User: The target is the Sphingomonas 8-oxo-dGTP pyrophosphatase MutT, of the NUDIX family.

Target sequence: MGIHTPFCRFLYTLEVPRLGGKPAQAGALCWRRHEGRLEVLLVKAKSSGRWVLPAGWALRGRPLAATAEREAWEEAGVSGTVANTVLTVVPKRKRYRLAGEIEWQMAVFPLRVESVAEDYPEADERQRGWFAPEEAAKLVHPSSLGPVLRDIAAGR

Starting minibinder: MTNLEVAKVLLKLFEGDDTPAGQEVKEQLRAMIEKVENGEDSVVPRASMKHLLFIMRQFPDNPRMQRGAEIIESKFQDPERAEKLAKEVLQ

The two are predicted to dock like this:
Amino acid sequence: MGIHTPFCRFLYTLEVPRLGGKPAQAGALCWRRHEGRLEVLLVKAKSSGRWVLPAGWALRGRPLAATAEREAWEEAGVSGTVANTVLTVVPKRKRYRLAGEIEWQMAVFPLRVESVAEDYPEADERQRGWFAPEEAAKLVHPSSLGPVLRDIAAGR
Amino acid sequence: MTNLEVAKVLLKLFEGDDTPAGQEVKEQLRAMIEKVENGEDSVVPRASMKHLLFIMRQFPDNPRMQRGAEIIESKFQDPERAEKLAKEVLQ
């Protein structure tokens, strides 16, 4: 992630990327063809035990696609080519006991997987799994990602 | 610094924040620390630290949230800066 040209240094002085006026989340829809079959990656969220996309929060001076790429590596040990355009934006919310309800949006970026590592930053913190898109659609949270994954399964 | 050490620094930083958001951060920090200290977790997970960063970024007008977010972000990207910022909190 060493962006260090003058143009890239300018990006480091920008505000945190936002969606709907709030700091954004970026998720990576990591896909590959493995043994002739299309597979997508999910990771198991530690707190809920649910299957989710690798995802992270926007950082100062970095585009959202770079966040998706970084989190695919950190959470799932995958590297590849991240698309520079968003596939979909999903709303998310969480109610906190003391802070109340926080709402935000996650931008989802396709990432074509080129390598998969066994040793990566969060290997000991969560499971990762490879699923056919139709199966991922049944497992994924938030469930609003289901139709997107079914479209991928159908070739759309 | 370990994520446990960072969590303890953050708890110190938030000692005077009685806002609902500050209390939420402290509650989550105490839970993380307790799980490691009681043996339920071996370390404070990276995912937990990333989630705190998200919460803190929702409150840009709260100086402690801004400082806390910078400490967590530096822990992941610039460990020497994270140690400097942590020492400033502990002074």
């Amino acid at each position: 992630m060493g962006i260090h040209t003058p143009f890239c240094r300018f990006l480091y002085t920008l505000e945190v990327p936002r969606l709907g006026g709030k700091p954004a989340q970026a998720g990576a829809l990591c896909w590959r063809r493995h043994e002739g079959r299309l597979e997508v990656l999910l990771v198991k969220a530690k707190s809920s035990g649910r299957w989710v996309l690798p995802a992270g929060w926007a950082l100062r001076g970095r585009p959202l696609a770079a966040t998706a790429e970084r989190e695919a590596w950190e959470e799932a040990g995958v590297s590849g080519t991240v698309a520079n355009t968003v596939l979909t934006v999903v709303p998310k919310r969480k109610r906190y006991r003391l802070a109340g309800e926080i709402e935000w949006q996650m931008a989802v970026f396709p990432l074509r997987v080129e390598s998969v590592a066994e040793d990566y930053p969060e290997a000991d913190e969560r499971q990762r799994g490879w699923f056919a898109p139709e199966e991922a659609a049944k497992l994924v949270h938030p469930s609003s990602l289901g139709p997107v994954l079914r479209d991928i399964a159908a070739g759309r | 610094m370990t994520n446990l050490e960072v969590a303890k620094v953050l708890l110190k930083l938030f000692e005077g924040d009685d806002t609902p958001a500050g209390q939420e951060v402290k509650e989550q920090l105490r839970a993380m620390i307790e799980k490691v200290e009681n043996g339920e977790d071996s370390v404070v997970p990276r995912a937990s630290m990333k989630h705190l960063l998200f919460i803190m970024r929702q409150f840009p007008d709260n100086p402690r949230m801004q400082r806390g977010a910078e400490i967590i972000e530096s822990k992941f990207q610039d460990p020497e800066r994270a140690e400097k910022l942590a020492k400033e909190v502990l002074q």

Advisor: Every structure here is computed, and every binding outcome is inferred from those models rather than measured.

User: What does changing glutamate 73 to lysine do in the binder's helix 4?

Advisor: This candidate is predicted to bind worse. Glu73 only grazes the target's Leu59 and Arg60, and lysine finds no lasting contact. A positive charge may be unwelcome near that arginine.

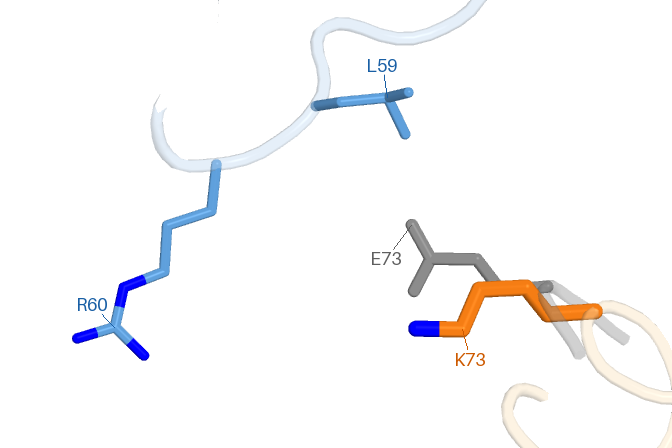
Glutamate 73 to lysine beside Leu59 and Arg60, with the old side chain gray, the new one orange and target residues blue. Each close-up shows one of several predicted models, with close polar atoms joined by dashes; a bond that most other predictions lack is treated as absent in the text.

User: What about arginine 57 to valine in helix 3, with arginine 64 to methionine in helix 4?

Advisor: The candidate is a better predicted binder and becomes the parent sequence. Arg57 sits near the target's likewise positive Arg60, whereas valine rests against the target's Val16 and Trp57. The binder's Glu70 also gains a salt bridge to Arg60. Position 64 has no stable contact either way, so swapping repulsion for nonpolar packing at 57 is the likelier explanation, though the replacements are not separated.

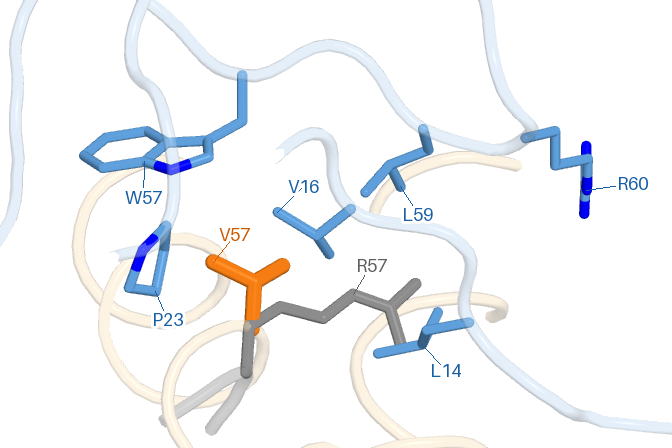
Arginine 57 to valine among the target's Val16, Trp57 and Arg60.

User: And histidine 51 to tyrosine, in helix 3?

Advisor: It is a poorer predicted binder. Both rings lie against the target's Lys94 and Tyr96, but only histidine hydrogen-bonds to Tyr96, which probably accounts for the difference.

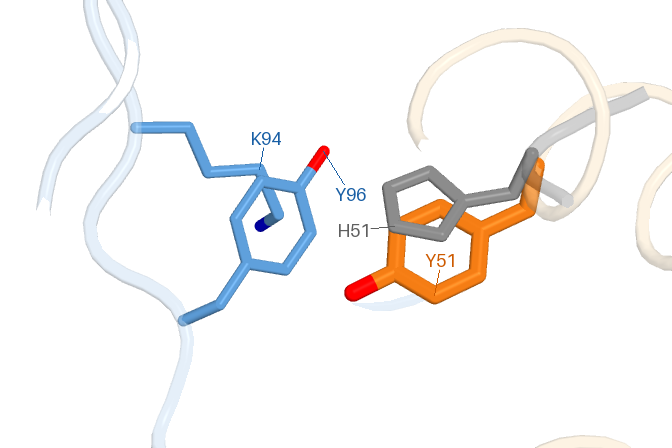
Histidine 51 to tyrosine beside the target's Lys94 and Tyr96.

User: How does arginine 67 to lysine fare in helix 4?

Advisor: Predicted binding is about the same, so the parent sequence stays. Arginine leans on the target's Tyr12 and lysine does not, suggesting that this contact contributes little.

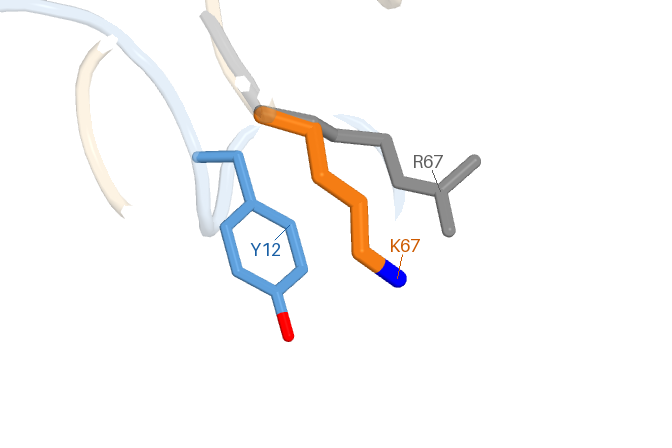
Arginine 67 to lysine near the target's Tyr12.

User: What happens with arginine 46 to valine, at the start of helix 3?

Advisor: The candidate is predicted to bind worse. Arg46 forms salt bridges with the target's Glu74 and Glu122. Valine keeps the backbone hydrogen bond to the target's Glu125 and some packing, but has no charge to offer this acidic patch.

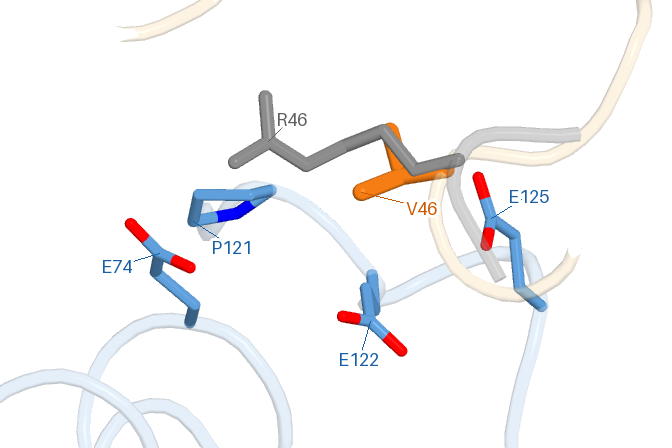
Arginine 46 to valine among the target's Glu74, Glu122 and Glu125.

User: And glutamine 23 to valine, in helix 2?

Advisor: This makes a poorer predicted binder. Valine packs against the target's Leu98, which glutamine only brushes, but the binder's Glu24 loses hydrogen bonds to the backbone of the target's Arg97 and Ala99. The new packing seems not to repay that loss.

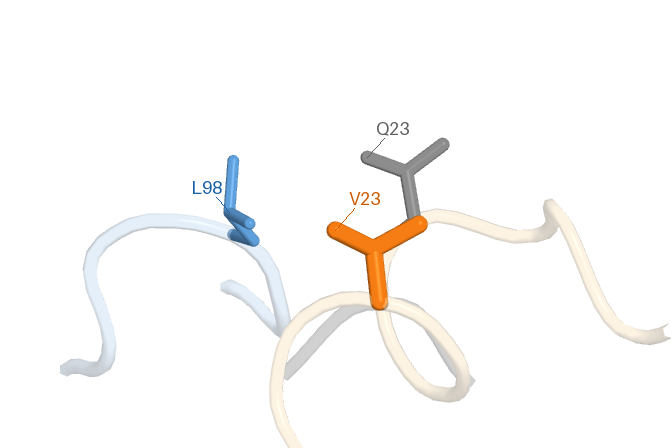
Glutamine 23 to valine beside the target's Leu98.

User: What of lysine 50 to phenylalanine in helix 3, plus arginine 81 to lysine in helix 5?

Advisor: The pair is predicted to bind far worse, and no reliable complex emerges. In the parent sequence, Lys50 forms salt bridges with the target's Glu71, Glu74 and Glu122, while Arg81 merely lies near the target's Arg60. An uncharged ring among those acids is the main suspect, although neither replacement is tried alone.

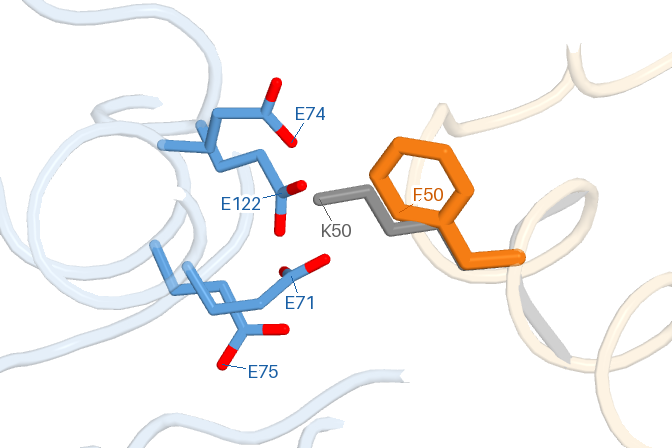
Lysine 50 to phenylalanine, overlaid on the parent's pose, with the target's Glu71, Glu74, Glu75 and Glu122.

User: Does glutamine 66 to glutamate, in helix 4, change anything?

Advisor: Predicted binding is essentially unchanged, and the replacement is not kept. Glutamine touches the target's Tyr12 and Leu14, and glutamate only Leu14. Again, contact with Tyr12 looks dispensable.

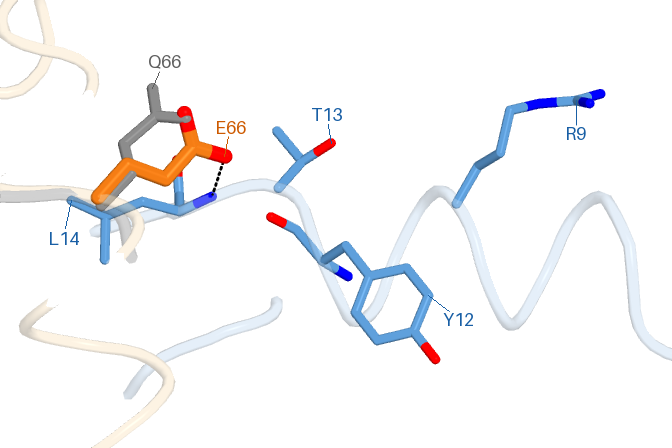
Glutamine 66 to glutamate near the target's Tyr12 and Leu14.

User: Suppose arginine 46 to valine is combined with valine 57 to arginine?

Advisor: That candidate is a far poorer predicted binder, with no dependable placement on the target. It removes Arg46's salt bridges and Val57's nonpolar packing together. Val46 alone does less harm, so restoring Arg57 appears to add to the damage, perhaps through repulsion from the target's Arg60.

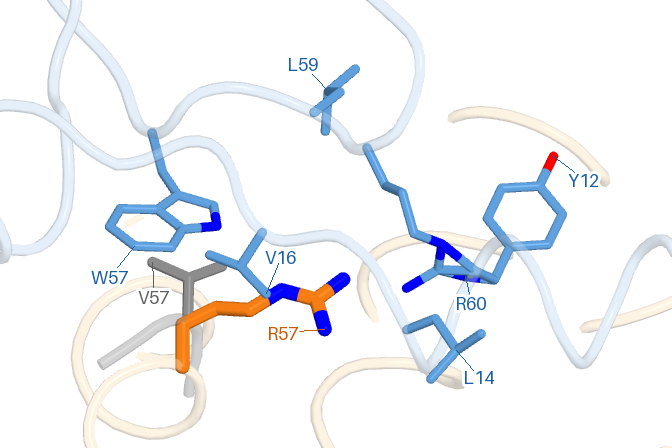
Valine 57 to arginine near the target's Val16, Trp57 and Arg60.

User: How about arginine 46 to asparagine?

Advisor: It is predicted to bind worse. Asparagine touches the target's Glu122 and retains the backbone bond to Glu125, but the salt bridges disappear, as with valine. Polarity apparently cannot substitute for arginine's charge and reach.

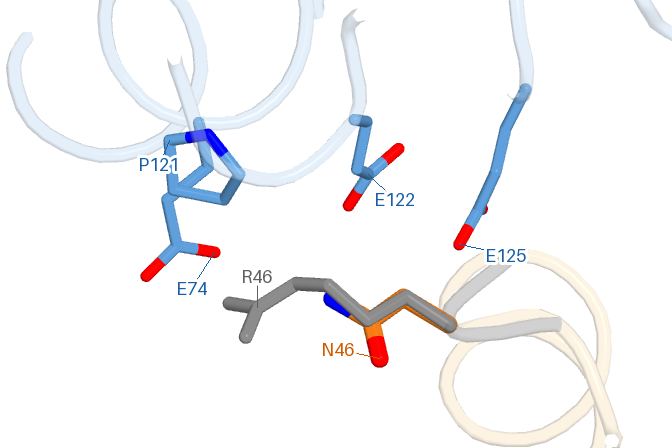
Arginine 46 to asparagine among the target's Glu74, Glu122 and Glu125.

User: And glutamine 58 to asparagine, in helix 3?

Advisor: This candidate is predicted to bind better and takes over as the parent sequence. Both amides rest on the target's Ile102, so the local contacts do not explain the gain. Elsewhere, the binder's Glu73 acquires a salt bridge to the target's Arg62, possibly through a small shift in the fit.

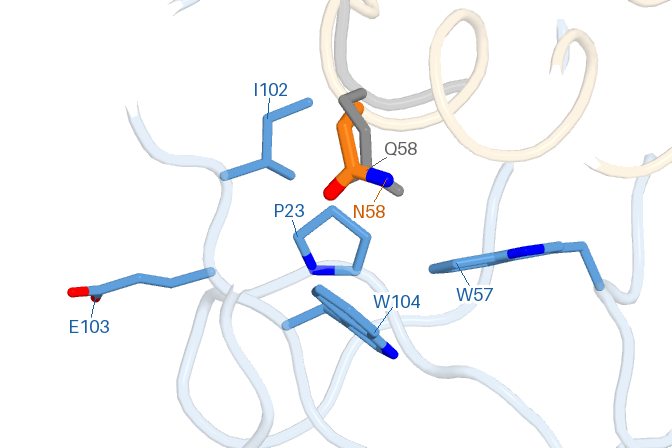
Glutamine 58 to asparagine near the target's Trp57, Ile102 and Trp104.

User: What does phenylalanine 54 to tyrosine do in the middle of helix 3?

Advisor: It gives a far better predicted binder, which becomes the parent sequence. Phenylalanine nestles among the target's Trp57, Tyr96, Ile102 and Trp104. Tyrosine stays against the tryptophans, gives up Tyr96 and Ile102, and hydrogen-bonds to the target's Gln25. Its hydroxyl plausibly supplies a polar anchor in an otherwise largely nonpolar pocket.

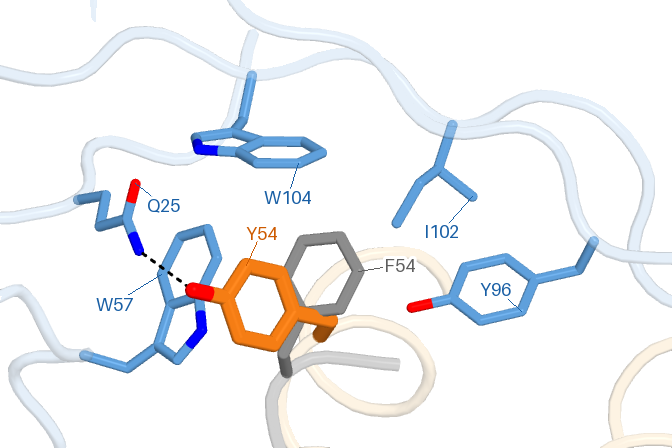
Phenylalanine 54 to tyrosine among the target's Gln25, Trp57, Tyr96, Ile102 and Trp104.

User: What about arginine 46 to asparagine, together with alanine 69 to tyrosine in helix 4?

Advisor: Together they are predicted to bind worse. Where alanine hardly reaches the target, Tyr69 packs against its Leu14, Val16 and Trp57 and hydrogen-bonds to its Ala58 backbone. However, Arg46's salt bridges vanish, as do those from the binder's Lys50 and Glu73 to the target's Glu75 and Arg70, respectively. These losses seem to outweigh any gain, and the effect of Tyr69 alone is unknown.

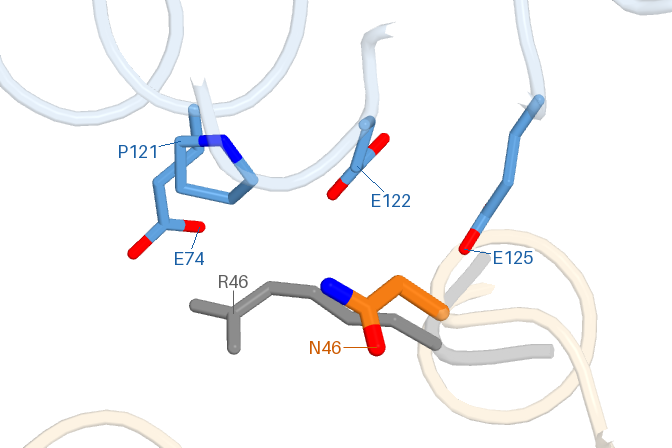
Arginine 46 to asparagine beside the target's Glu74, Pro121, Glu122 and Glu125.

User: And glutamate 27 to arginine, in helix 2?

Advisor: The result is a far poorer predicted binder. Contact with the target's Leu98 survives, but a salt bridge to its Arg97 becomes a meeting of positive charges. The binder's Glu24 and Tyr54 also lose hydrogen bonds to the target's Ala99 and Gln25, respectively, suggesting that the disturbance spreads.

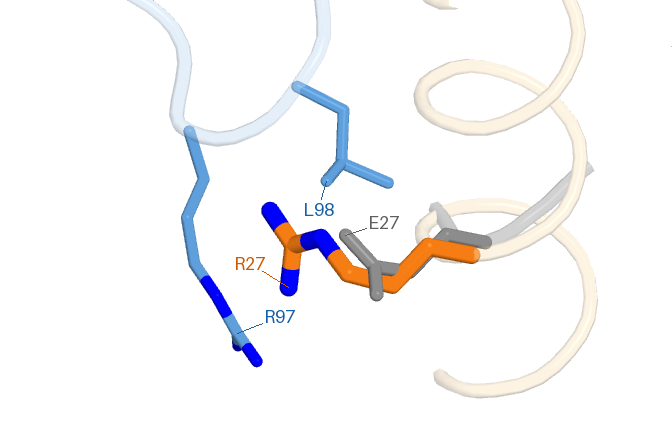
Glutamate 27 to arginine beside the target's Arg97 and Leu98.

User: How do glutamate 24 to aspartate in helix 2 and leucine 53 to phenylalanine in helix 3 fare together?

Advisor: This candidate is predicted to bind far worse. The shorter Asp24 loses the hydrogen bond to the target's Arg97 backbone and the packing against its Tyr96 and Ala99. Phe53 keeps leucine's contact with the target's Trp57 and adds Leu14, while the binder's Glu73 and Gln77 lose polar links to the target's Arg70 and Glu74. Either the lost reach or the added bulk could be responsible.

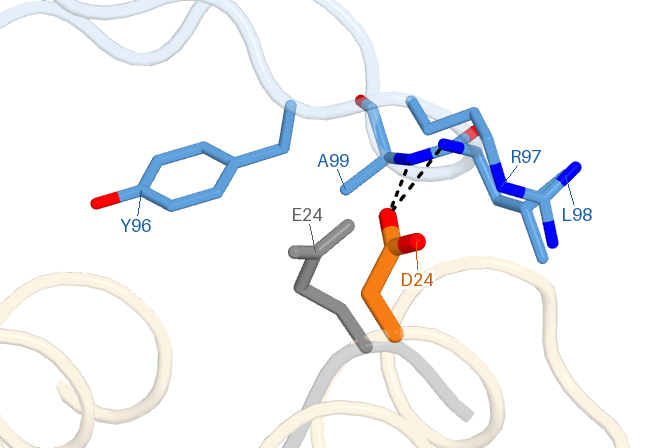
Glutamate 24 to aspartate beside the target's loop from Tyr96 to Ala99.

User: What do arginine 46 to valine and valine 57 to arginine do now that the parent sequence carries Tyr54 and Asn58?

Advisor: They again make a far poorer predicted binder, without a trustworthy bound arrangement. Tyr54 and Asn58 apparently cannot compensate for losing both the salt bridges at 46 and the packing at 57.

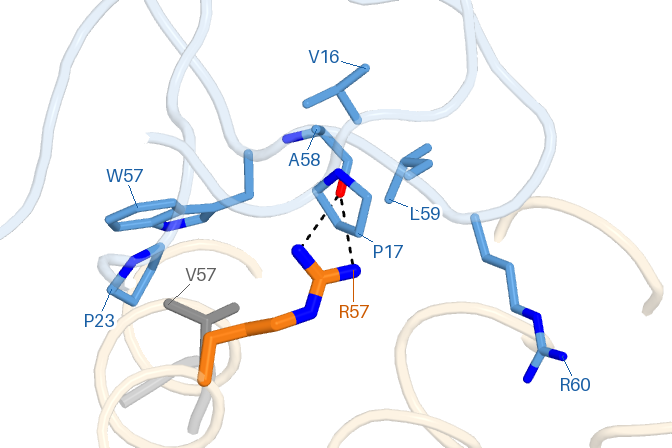
Valine 57 to arginine among the target's Val16, Pro23, Trp57 and Arg60.

User: And serine 48 to arginine, in helix 3?

Advisor: Predicted binding stays about level, so the parent sequence stands. Serine just skims the target's Lys46, and arginine settles on no partner, so this position seems peripheral.

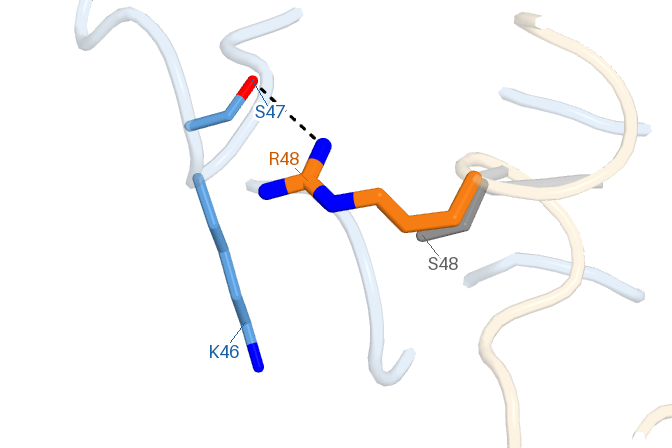
Serine 48 to arginine near the target's Lys46 and Ser47.

User: Which design is best overall?

Advisor: The one carrying Tyr54, Val57, Asn58 and Met64. It is predicted to bind far better than the starting design, with a confidently modelled interface.

Final sequence: MTNLEVAKVLLKLFEGDDTPAGQEVKEQLRAMIEKVENGEDSVVPRASMKHLLYIMVNFPDNPMMQRGAEIIESKFQDPERAEKLAKEVLQ

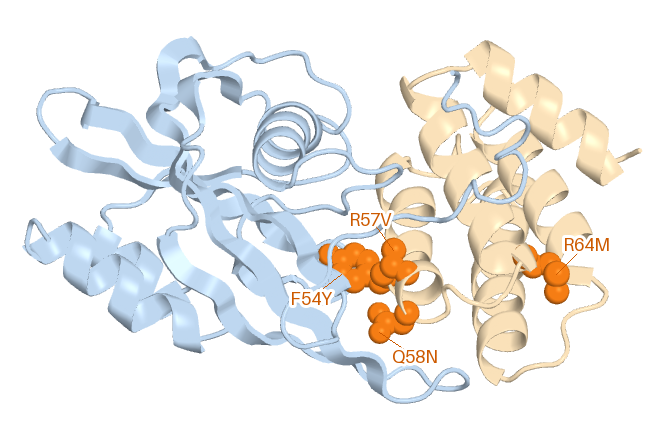
The final complex, with the target pale blue, the binder pale orange and side chains that differ from the start as orange spheres.

User: What does this target want from a binder?

Advisor: The predictions favor a helix 3 that pairs charge with aromatic packing. Arg46 and Lys50 offer long, positive side chains to the acidic patch around the target's Glu74 and Glu122. Tyr54 packs against the target's tryptophans while hydrogen-bonding to its Gln25, and His51 hydrogen-bonds to its Tyr96. Small, nonpolar Val57 appears to suit the neighboring surface, and asparagine is preferred to glutamine at 58, for unclear reasons.

On the flanks, the models favor glutamates: Glu24 to reach the backbone of the target's Arg97 to Ala99, Glu27 to pair with Arg97, and Glu70 and Glu73 to meet the target's Arg60, Arg62 and Arg70. Binder positions 48, 66 and 67 tolerate the replacements tried.

The predictions argue against removing the positive charge at 46 and probably 50, placing one at 27, 73 or probably 57, and gaining packing at the expense of existing hydrogen bonds and salt bridges.